# Minibinder design against a GrpB family protein

The binder covers a largely helical surface of a GrpB family protein from Actinomycetota, where hydrophobic side chains lie beside several arginines and aspartates. All structures and outcomes here are computed predictions, with no measured affinities behind them.

Target sequence: MEAAAPITLVDVRELAPLAQEVIASFERDLGSALANVEVHHIGATSLPFGLTKGDVDVNVRVDESRFPAVVETLDERLAAAQPDNWTATFASFSADAYALPLGVQVTVIGSPDDFLLALRDHMRADASLLRRYDNIKVAAASGGSDAYWMAKDALLRQVLSTMRRGHRG

Starting binder, 80 residues: DEEEREREREELEEEFKELLERLEKLAEKYEKQGDPRYEVNAEMLRDMIELLEDADEDERMDLMEDIMLQVRFVLMNSKF

In silico complex, binder last:
Amino acid sequence: MEAAAPITLVDVRELAPLAQEVIASFERDLGSALANVEVHHIGATSLPFGLTKGDVDVNVRVDESRFPAVVETLDERLAAAQPDNWTATFASFSADAYALPLGVQVTVIGSPDDFLLALRDHMRADASLLRRYDNIKVAAASGGSDAYWMAKDALLRQVLSTMRRGHRG
Amino acid sequence: DEEEREREREELEEEFKELLERLEKLAEKYEKQGDPRYEVNAEMLRDMIELLEDADEDERMDLMEDIMLQVRFVLMNSKF
Repeated sequence: MEAAAPITLVDVRELAPLAQEVIASFERDLGSALANVEVHHIGATSLPFGLTKGDVDVNVRVDESRFPAVVETLDERLAAAQPDNWTATFASFSADAYALPLGVQVTVIGSPDDFLLALRDHMRADASLLRRYDNIKVAAASGGSDAYWMAKDALLRQVLSTMRRGHRG
Repeated sequence: DEEEREREREELEEEFKELLERLEKLAEKYEKQGDPRYEVNAEMLRDMIELLEDADEDERMDLMEDIMLQVRFVLMNSKF
């Protein structure tokens, strides 16, 4: 019987230059297909400190009228990620050809799916939340992939719930 | 005014039943994948279903909105 393999975590600050190179390469590869859409660095590597498995994530935010064309272009160039989960306002892609694994989340501005940037900004603004996030990741890393995913997901869902119900200025 | 409130309650009850049915189907979809990663997603959805089923009628609208946001996050499978 094999024990679950521990998750190896890397400091996001060590990855920052490489993450920027991945995003720049992605933007170059897509060129004019990304003209006048927003490309935002999100996820763990976009945070000021903390640990990560080393994936780079971006949120491509588009107007509703641009969504079908942007999704079609990305579908021609990147691998569709879980297309069964897509909606009229959300699609997702992945690519392994960059210096770090890349995840792309395409969302329509103002839609119910348009919350990833706010999540990033909320987490950037709260150092004690970031430390709590890291503590949870470290505690779960020795328990293997499933324990790590569950712990991360539970915290982030609580953060989203708090943001929805909390004060907004 | 009483009739308008009753209509709103009926609409909320229908939305509640539709959400539960949608969550059940999504959980079953993940359970059938046979992959441990999808099994974790199914457990999360089952917890959400239980929260909805246990909720008081007065709390349902807010809980439904919160659950829908959480489901959207789960579906994105973000490695945030």

The binder meets the target mainly through its third helix and the tail that follows. Each variant is built on the best design so far, the incumbent, and compared with it. All swaps are in the binder.

1. D62E with Q70E is predicted to destabilize the complex greatly, leaving no reliable pose. In the incumbent's third helix, Asp62 forms salt bridges with the target's Arg164 and Arg165, and Gln70 hydrogen-bonds to the target's Arg157. Glutamates would seem to suit these partners, so charge alone does not explain the result.

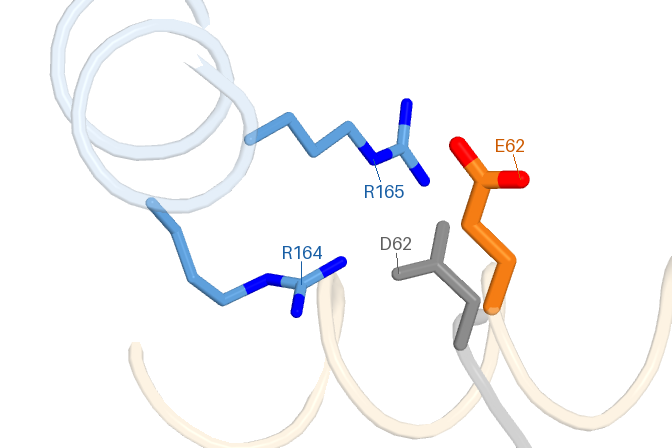
D62E near the target's Arg164 and Arg165, with the variant laid onto the earlier pose, the old side chain gray, the new one orange and target residues blue. Here and below, any dashes link polar atoms that lie close in one sampled model; the text counts only contacts that most of the models share.

2. D62M with M76F brings a large predicted destabilization, and the binder cannot be placed with confidence. Position 62 gives up the charge that pairs with the arginines. Met76, late in the third helix, lies against the target's Phe90, Asp113, Phe115 and Leu116, where a rigid ring may fit less easily. Either swap could be responsible.

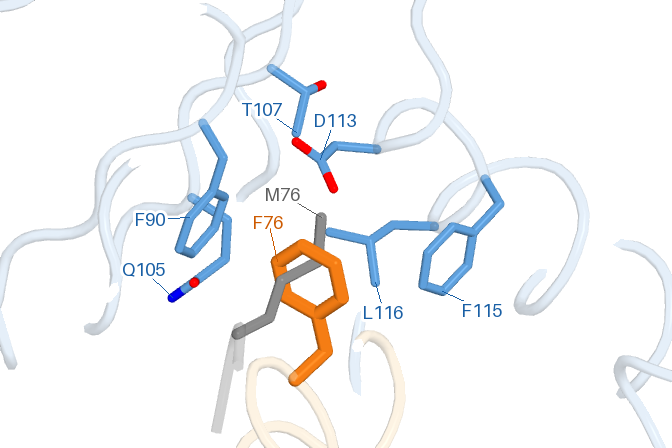
M76F among the target's Phe90, Asp113, Phe115 and Leu116.

3. M76V with N77I is also predicted to destabilize the complex severely, with no dependable pose. Valine may be too short to reach Met76's partners. Isoleucine cannot replace the amide of the tail residue Asn77, which hydrogen-bonds to the target's Gln82 and rests on its Trp149.

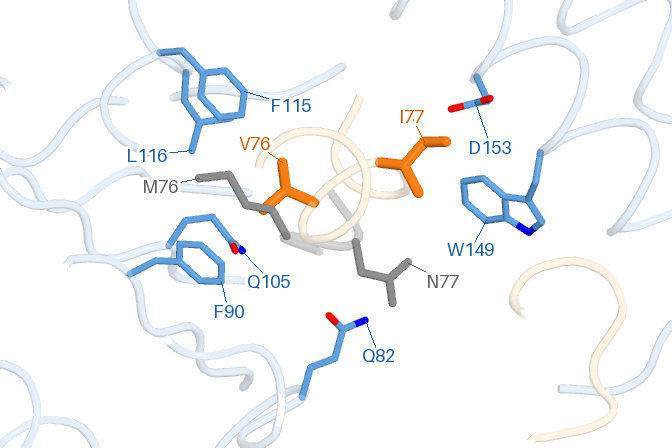
M76V and N77I with the target's Gln82, Phe90, Phe115, Leu116 and Trp149.

4. For K29M with F73Y, the prediction is a much less stable complex of uncertain geometry. Lys29, in the first helix, lies against the target's Asp84. Phe73, in the third, nestles among target residues including Phe115, Leu156 and Leu160. An added hydroxyl may be awkward there, though the lost lysine could also matter.

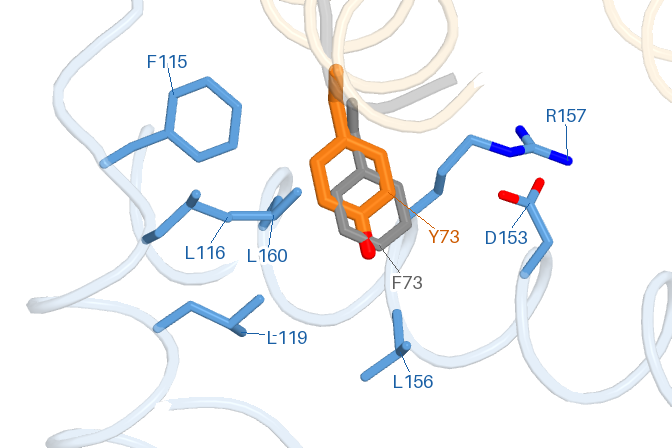
F73Y laid onto the earlier pose, beside the target's Phe115, Leu156 and Leu160.

5. Y38Q is predicted to stabilize the complex and becomes the incumbent. Tyr38, in the second helix, only grazes the target's Gln82, and glutamine makes no lasting contact. Elsewhere, the binder's Arg37 and Asp62 gain salt bridges to the target's Asp146 and Arg168 respectively. Binder Met44 shifts from target Asp153 to Arg157, while binder Tyr30 and Met48 lose contacts. The benefit seems indirect, perhaps from the helix settling differently.

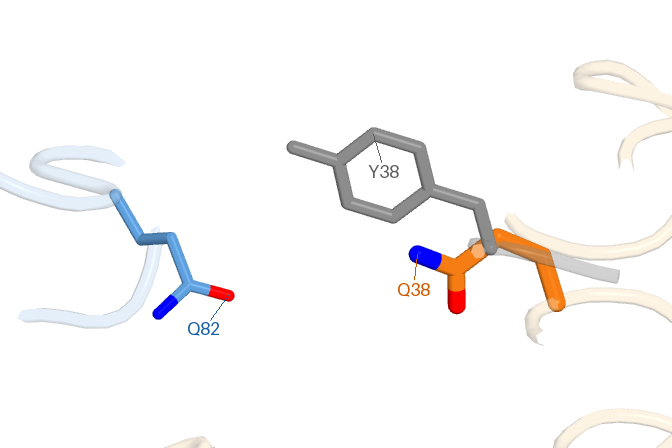
Y38Q beside the target's Gln82.

6. V40G with K79P stabilizes the modelled complex further, and both swaps are carried forward. Glycine gives up most of Val40's contact between the second helix and the target's Met150. In the tail, Lys79 hardly reaches the target's Asp55, Asp57 and Lys152, whereas proline sits against its Gln105 and Leu116. The binder's Phe73 trades target Arg157 for Leu116 and Leu119, and its Ser78 meets target Trp149. Proline may brace the tail in a useful shape, but neither swap is tested alone.

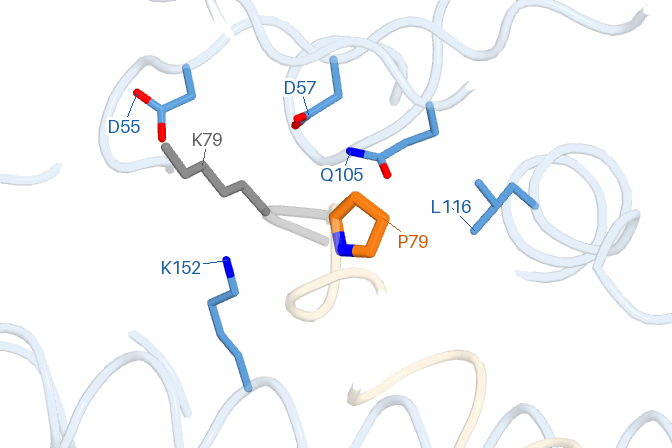
K79P with the target's Asp55, Asp57, Gln105, Leu116 and Lys152.

7. R37M with E65Q is predicted to destabilize the complex. Met37 keeps the contact with the target's Trp149 but loses the salt bridge to its Asp146. In the third helix, Gln65 offers just a hydrogen bond where Glu65 pairs with the target's Arg164 and Arg168. Lost charge pairing is the likely cost.

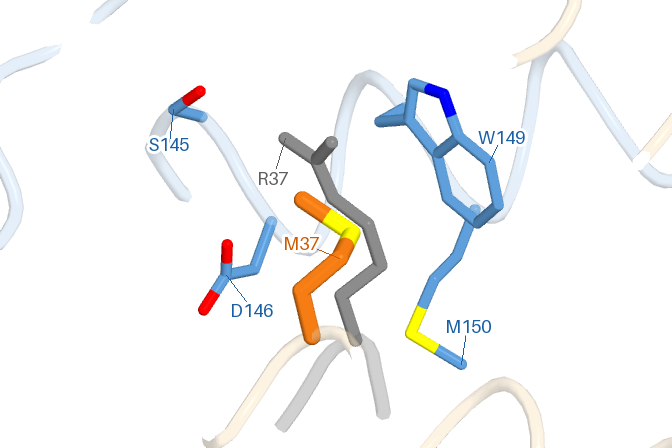
R37M near the target's Asp146 and Trp149.

8. V74D with M76E sharply destabilizes the predicted complex, and no trustworthy pose emerges. Val74, in the third helix, leans on the target's Arg157, which might welcome an aspartate. Glu76, however, would bring negative charge to a mostly nonpolar patch beside the target's Asp113, a plausible but unconfirmed cause.

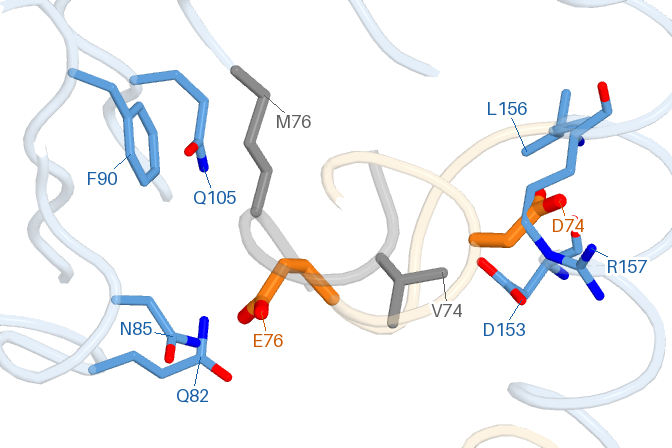
M76E and V74D laid onto the earlier pose, with the target's Phe90, Gln105 and Arg157.

9. D62Y with L75I yields a complex predicted to be less stable. Tyr62 lies along the target's Arg164, Arg165 and Arg168 without forming salt bridges. Ile75, at the end of the third helix, keeps leucine's contacts with the target's Asn85 and adds its Phe90. The binder's Arg37 gains a salt bridge to target Asp153, but its Ser78 stops packing there, and its Phe80 loses a backbone hydrogen bond to target Ala44. The new contacts apparently do not cover the losses.

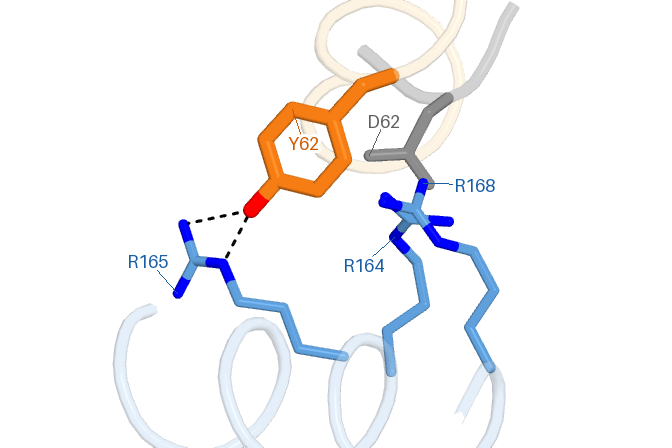
D62Y against the target's Arg164, Arg165 and Arg168.

10. F73L with F80Y is expected to destabilize the complex. Leu73 still touches the target's Phe115 and Leu119 but no longer its Leu116, Leu156 or Leu160. Terminal Tyr80 stays in phenylalanine's pocket, among the target's Ile42, Leu119, Arg120 and Met123, and adds hydrogen bonds to the target backbone while losing the one to Ala44. Thinner packing at 73 may outweigh those additions, although contacts also shift along the first and second helices.

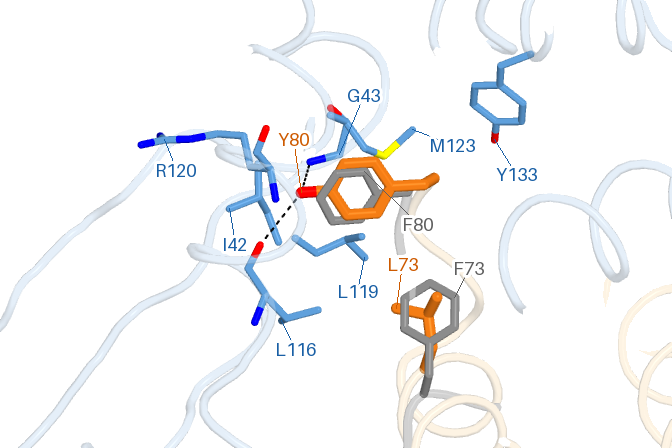
F80Y and F73L with the target's Ile42, Leu116, Leu119, Arg120 and Met123.

11. Q70H with F73P is predicted to destabilize the complex heavily, with no credible placement. Histidine may not reproduce Gln70's hydrogen bond to the target's Arg157. Proline removes the ring at 73 and probably disrupts the third helix too.

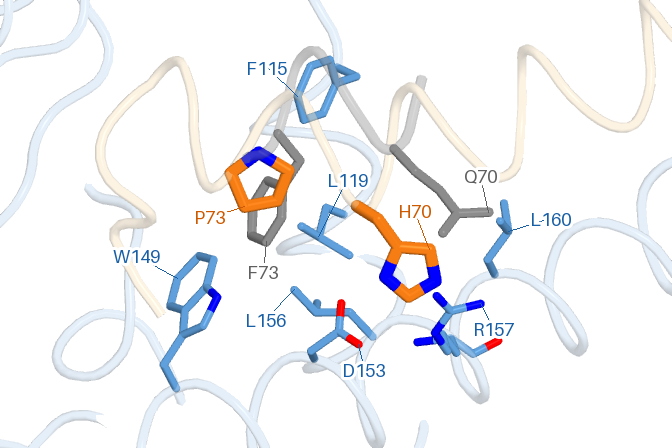
F73P and Q70H near the target's Phe115, Leu119, Arg157 and Leu160.

12. A large predicted destabilization follows D66S with F73D, again without a reliable pose. Asp66, in the third helix, hydrogen-bonds to the target's Ser161 and pairs with its Arg164 and Arg165. Serine lacks that charge, while Asp73 would put a charge among the target's leucines. Both look costly.

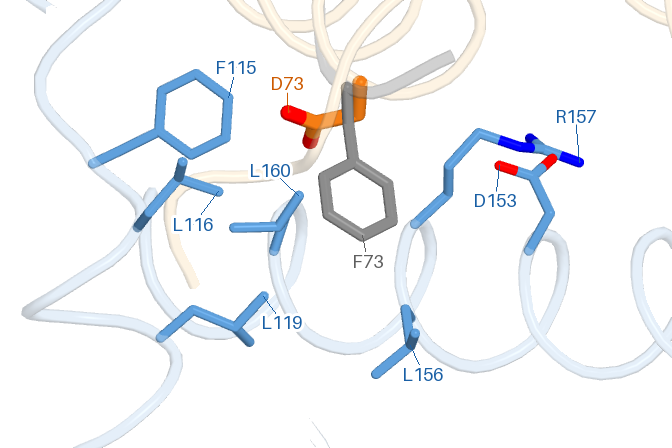
F73D laid onto the earlier pose, among the target's Phe115, Leu116, Leu119, Leu156 and Leu160.

13. M76Y alone is predicted to destabilize the complex. Tyrosine keeps the target's Phe90 and Phe115 as neighbours and hydrogen-bonds to its Asp113, but loses its Leu116. The tail also loses Ser78's packing on target Asp153 and Phe80's bond to target Ala44. Flexible, unbranched methionine seems to fit this spot better, consistent with the other swaps at 76.

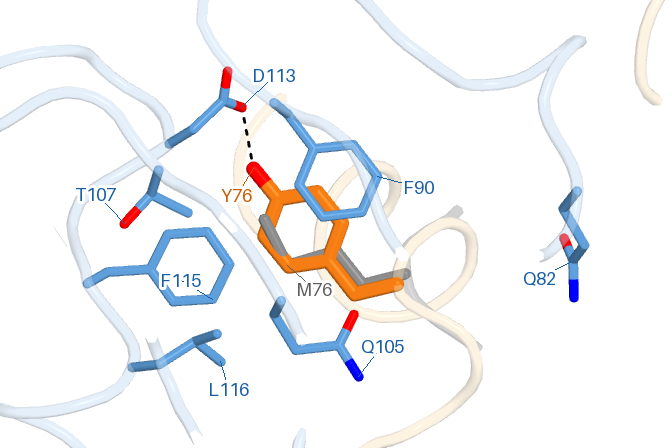
M76Y with the target's Phe90, Asp113, Phe115 and Leu116.

14. Q70R with S78A destabilizes the computed complex by a wide margin. Arg70 replaces a hydrogen bond to the target's Arg157 with a nearby like charge. Ala78 still touches the target's Trp149 but cannot make serine's hydrogen bond to its Asp153. Repulsion and lost bonding probably both contribute, amid shifts along the second helix.

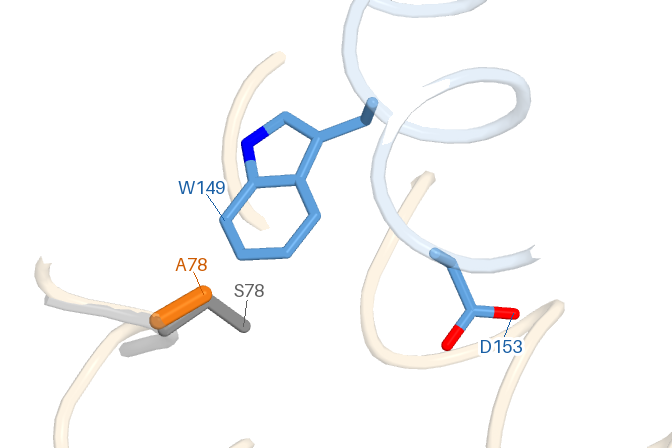
S78A beside the target's Trp149 and Asp153.

15. R72Q leaves predicted stability essentially unchanged, so the incumbent stays. This third-helix position exchanges a salt bridge to the target's Asp113 for a hydrogen bond, keeping contact with its Phe115 but not its Pro112. A neutral polar partner appears sufficient here.

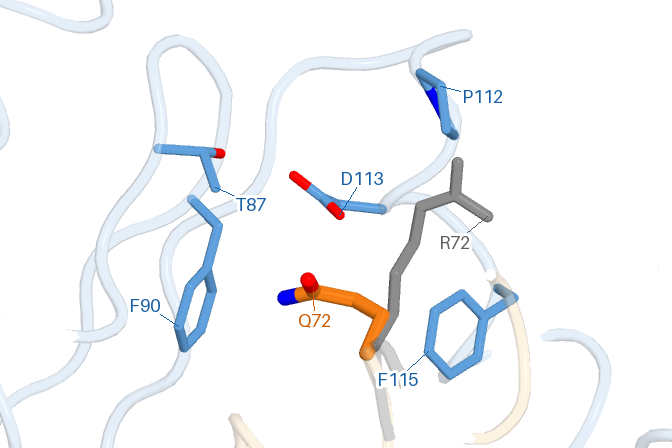
R72Q near the target's Pro112, Asp113 and Phe115.

16. N77L is predicted to destabilize the complex greatly. The incumbent's Asn77 touches the target's Gln82, whereas leucine meets its Leu156, and the binder's Phe80 loses its backbone bond to target Ala44. These contacts hardly explain so large an effect. Asparagine may support the turn out of the helix, which would also fit the result with isoleucine in variant 3.

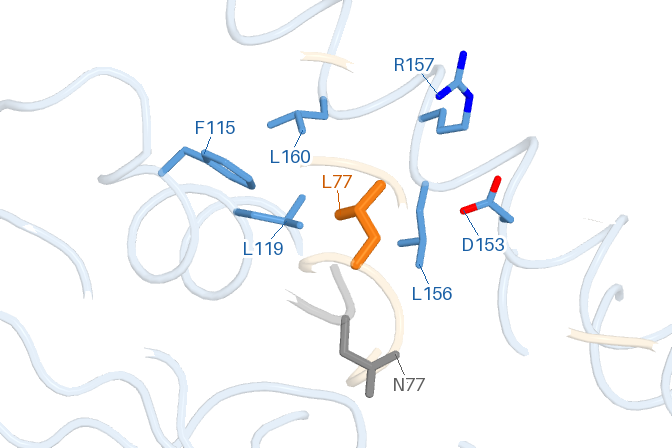
N77L with the old binder laid onto the new pose, near the target's Phe115, Leu156 and Arg157.

17. K29R with Y30F is predicted to stabilize the complex, and both first-helix swaps are kept. The incumbent's Lys29 only brushes the target's Asp84 and Asn85, while arginine hydrogen-bonds to Asn85. Neither residue at 30 holds a steady target contact. Arginine's longer reach may explain the gain, but an effect of Phe30 on the binder's fold cannot be excluded.

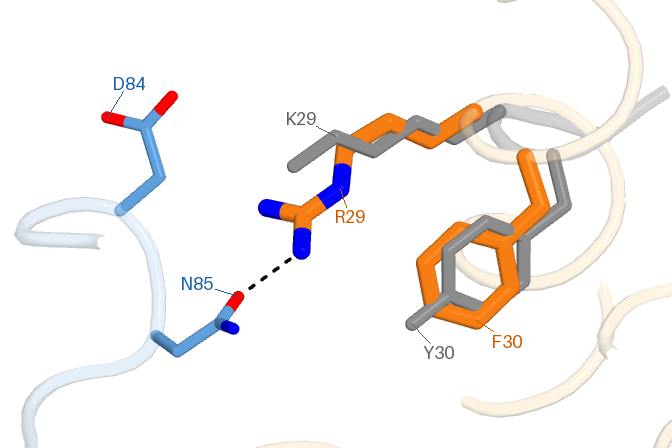
K29R and Y30F near the target's Asp84 and Asn85.

The best design overall is variant 17, carrying K29R, Y30F, Y38Q, V40G and K79P. Its modelled interface is confident, and its complex is predicted to be far more stable than the starting one.

Final binder: DEEEREREREELEEEFKELLERLEKLAERFEKQGDPRQEGNAEMLRDMIELLEDADEDERMDLMEDIMLQVRFVLMNSPF

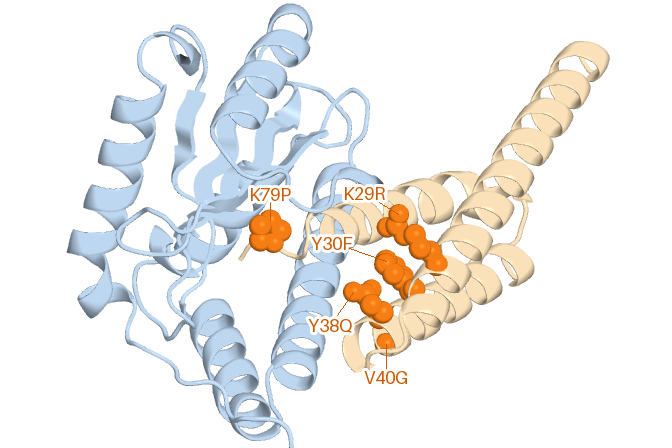
The whole final complex, with the target pale blue, the binder pale orange and side chains that differ from the start as orange spheres.

The predictions favor a hydrophobic centre on the binder: Phe73 against the target's Phe115 and surrounding leucines, flexible Met76 between its Phe90 and Leu116, and an aromatic residue at 80 in the pocket by its Leu119 and Met123. Around this, they favor acidic binder residues at 62, 65 and 66 facing the target's Arg164 and neighbouring arginines, Gln70 facing its Arg157, and Arg37 facing its Asp146. Much of this rests on paired swaps, so individual contributions remain uncertain.

In the binder's tail, the favored combination is Asn77, a hydrogen-bonding Ser78 and Pro79. Arg29 can reach the target's Asn85, glutamine is preferred to tyrosine at 38, and position 72 accepts arginine or glutamine. The predictions argue against aliphatic side chains at 77, replacing Phe73 or Met76, removing the charge pairs at 37, 62, 65 and 66, and setting a positive charge beside the target's Arg157.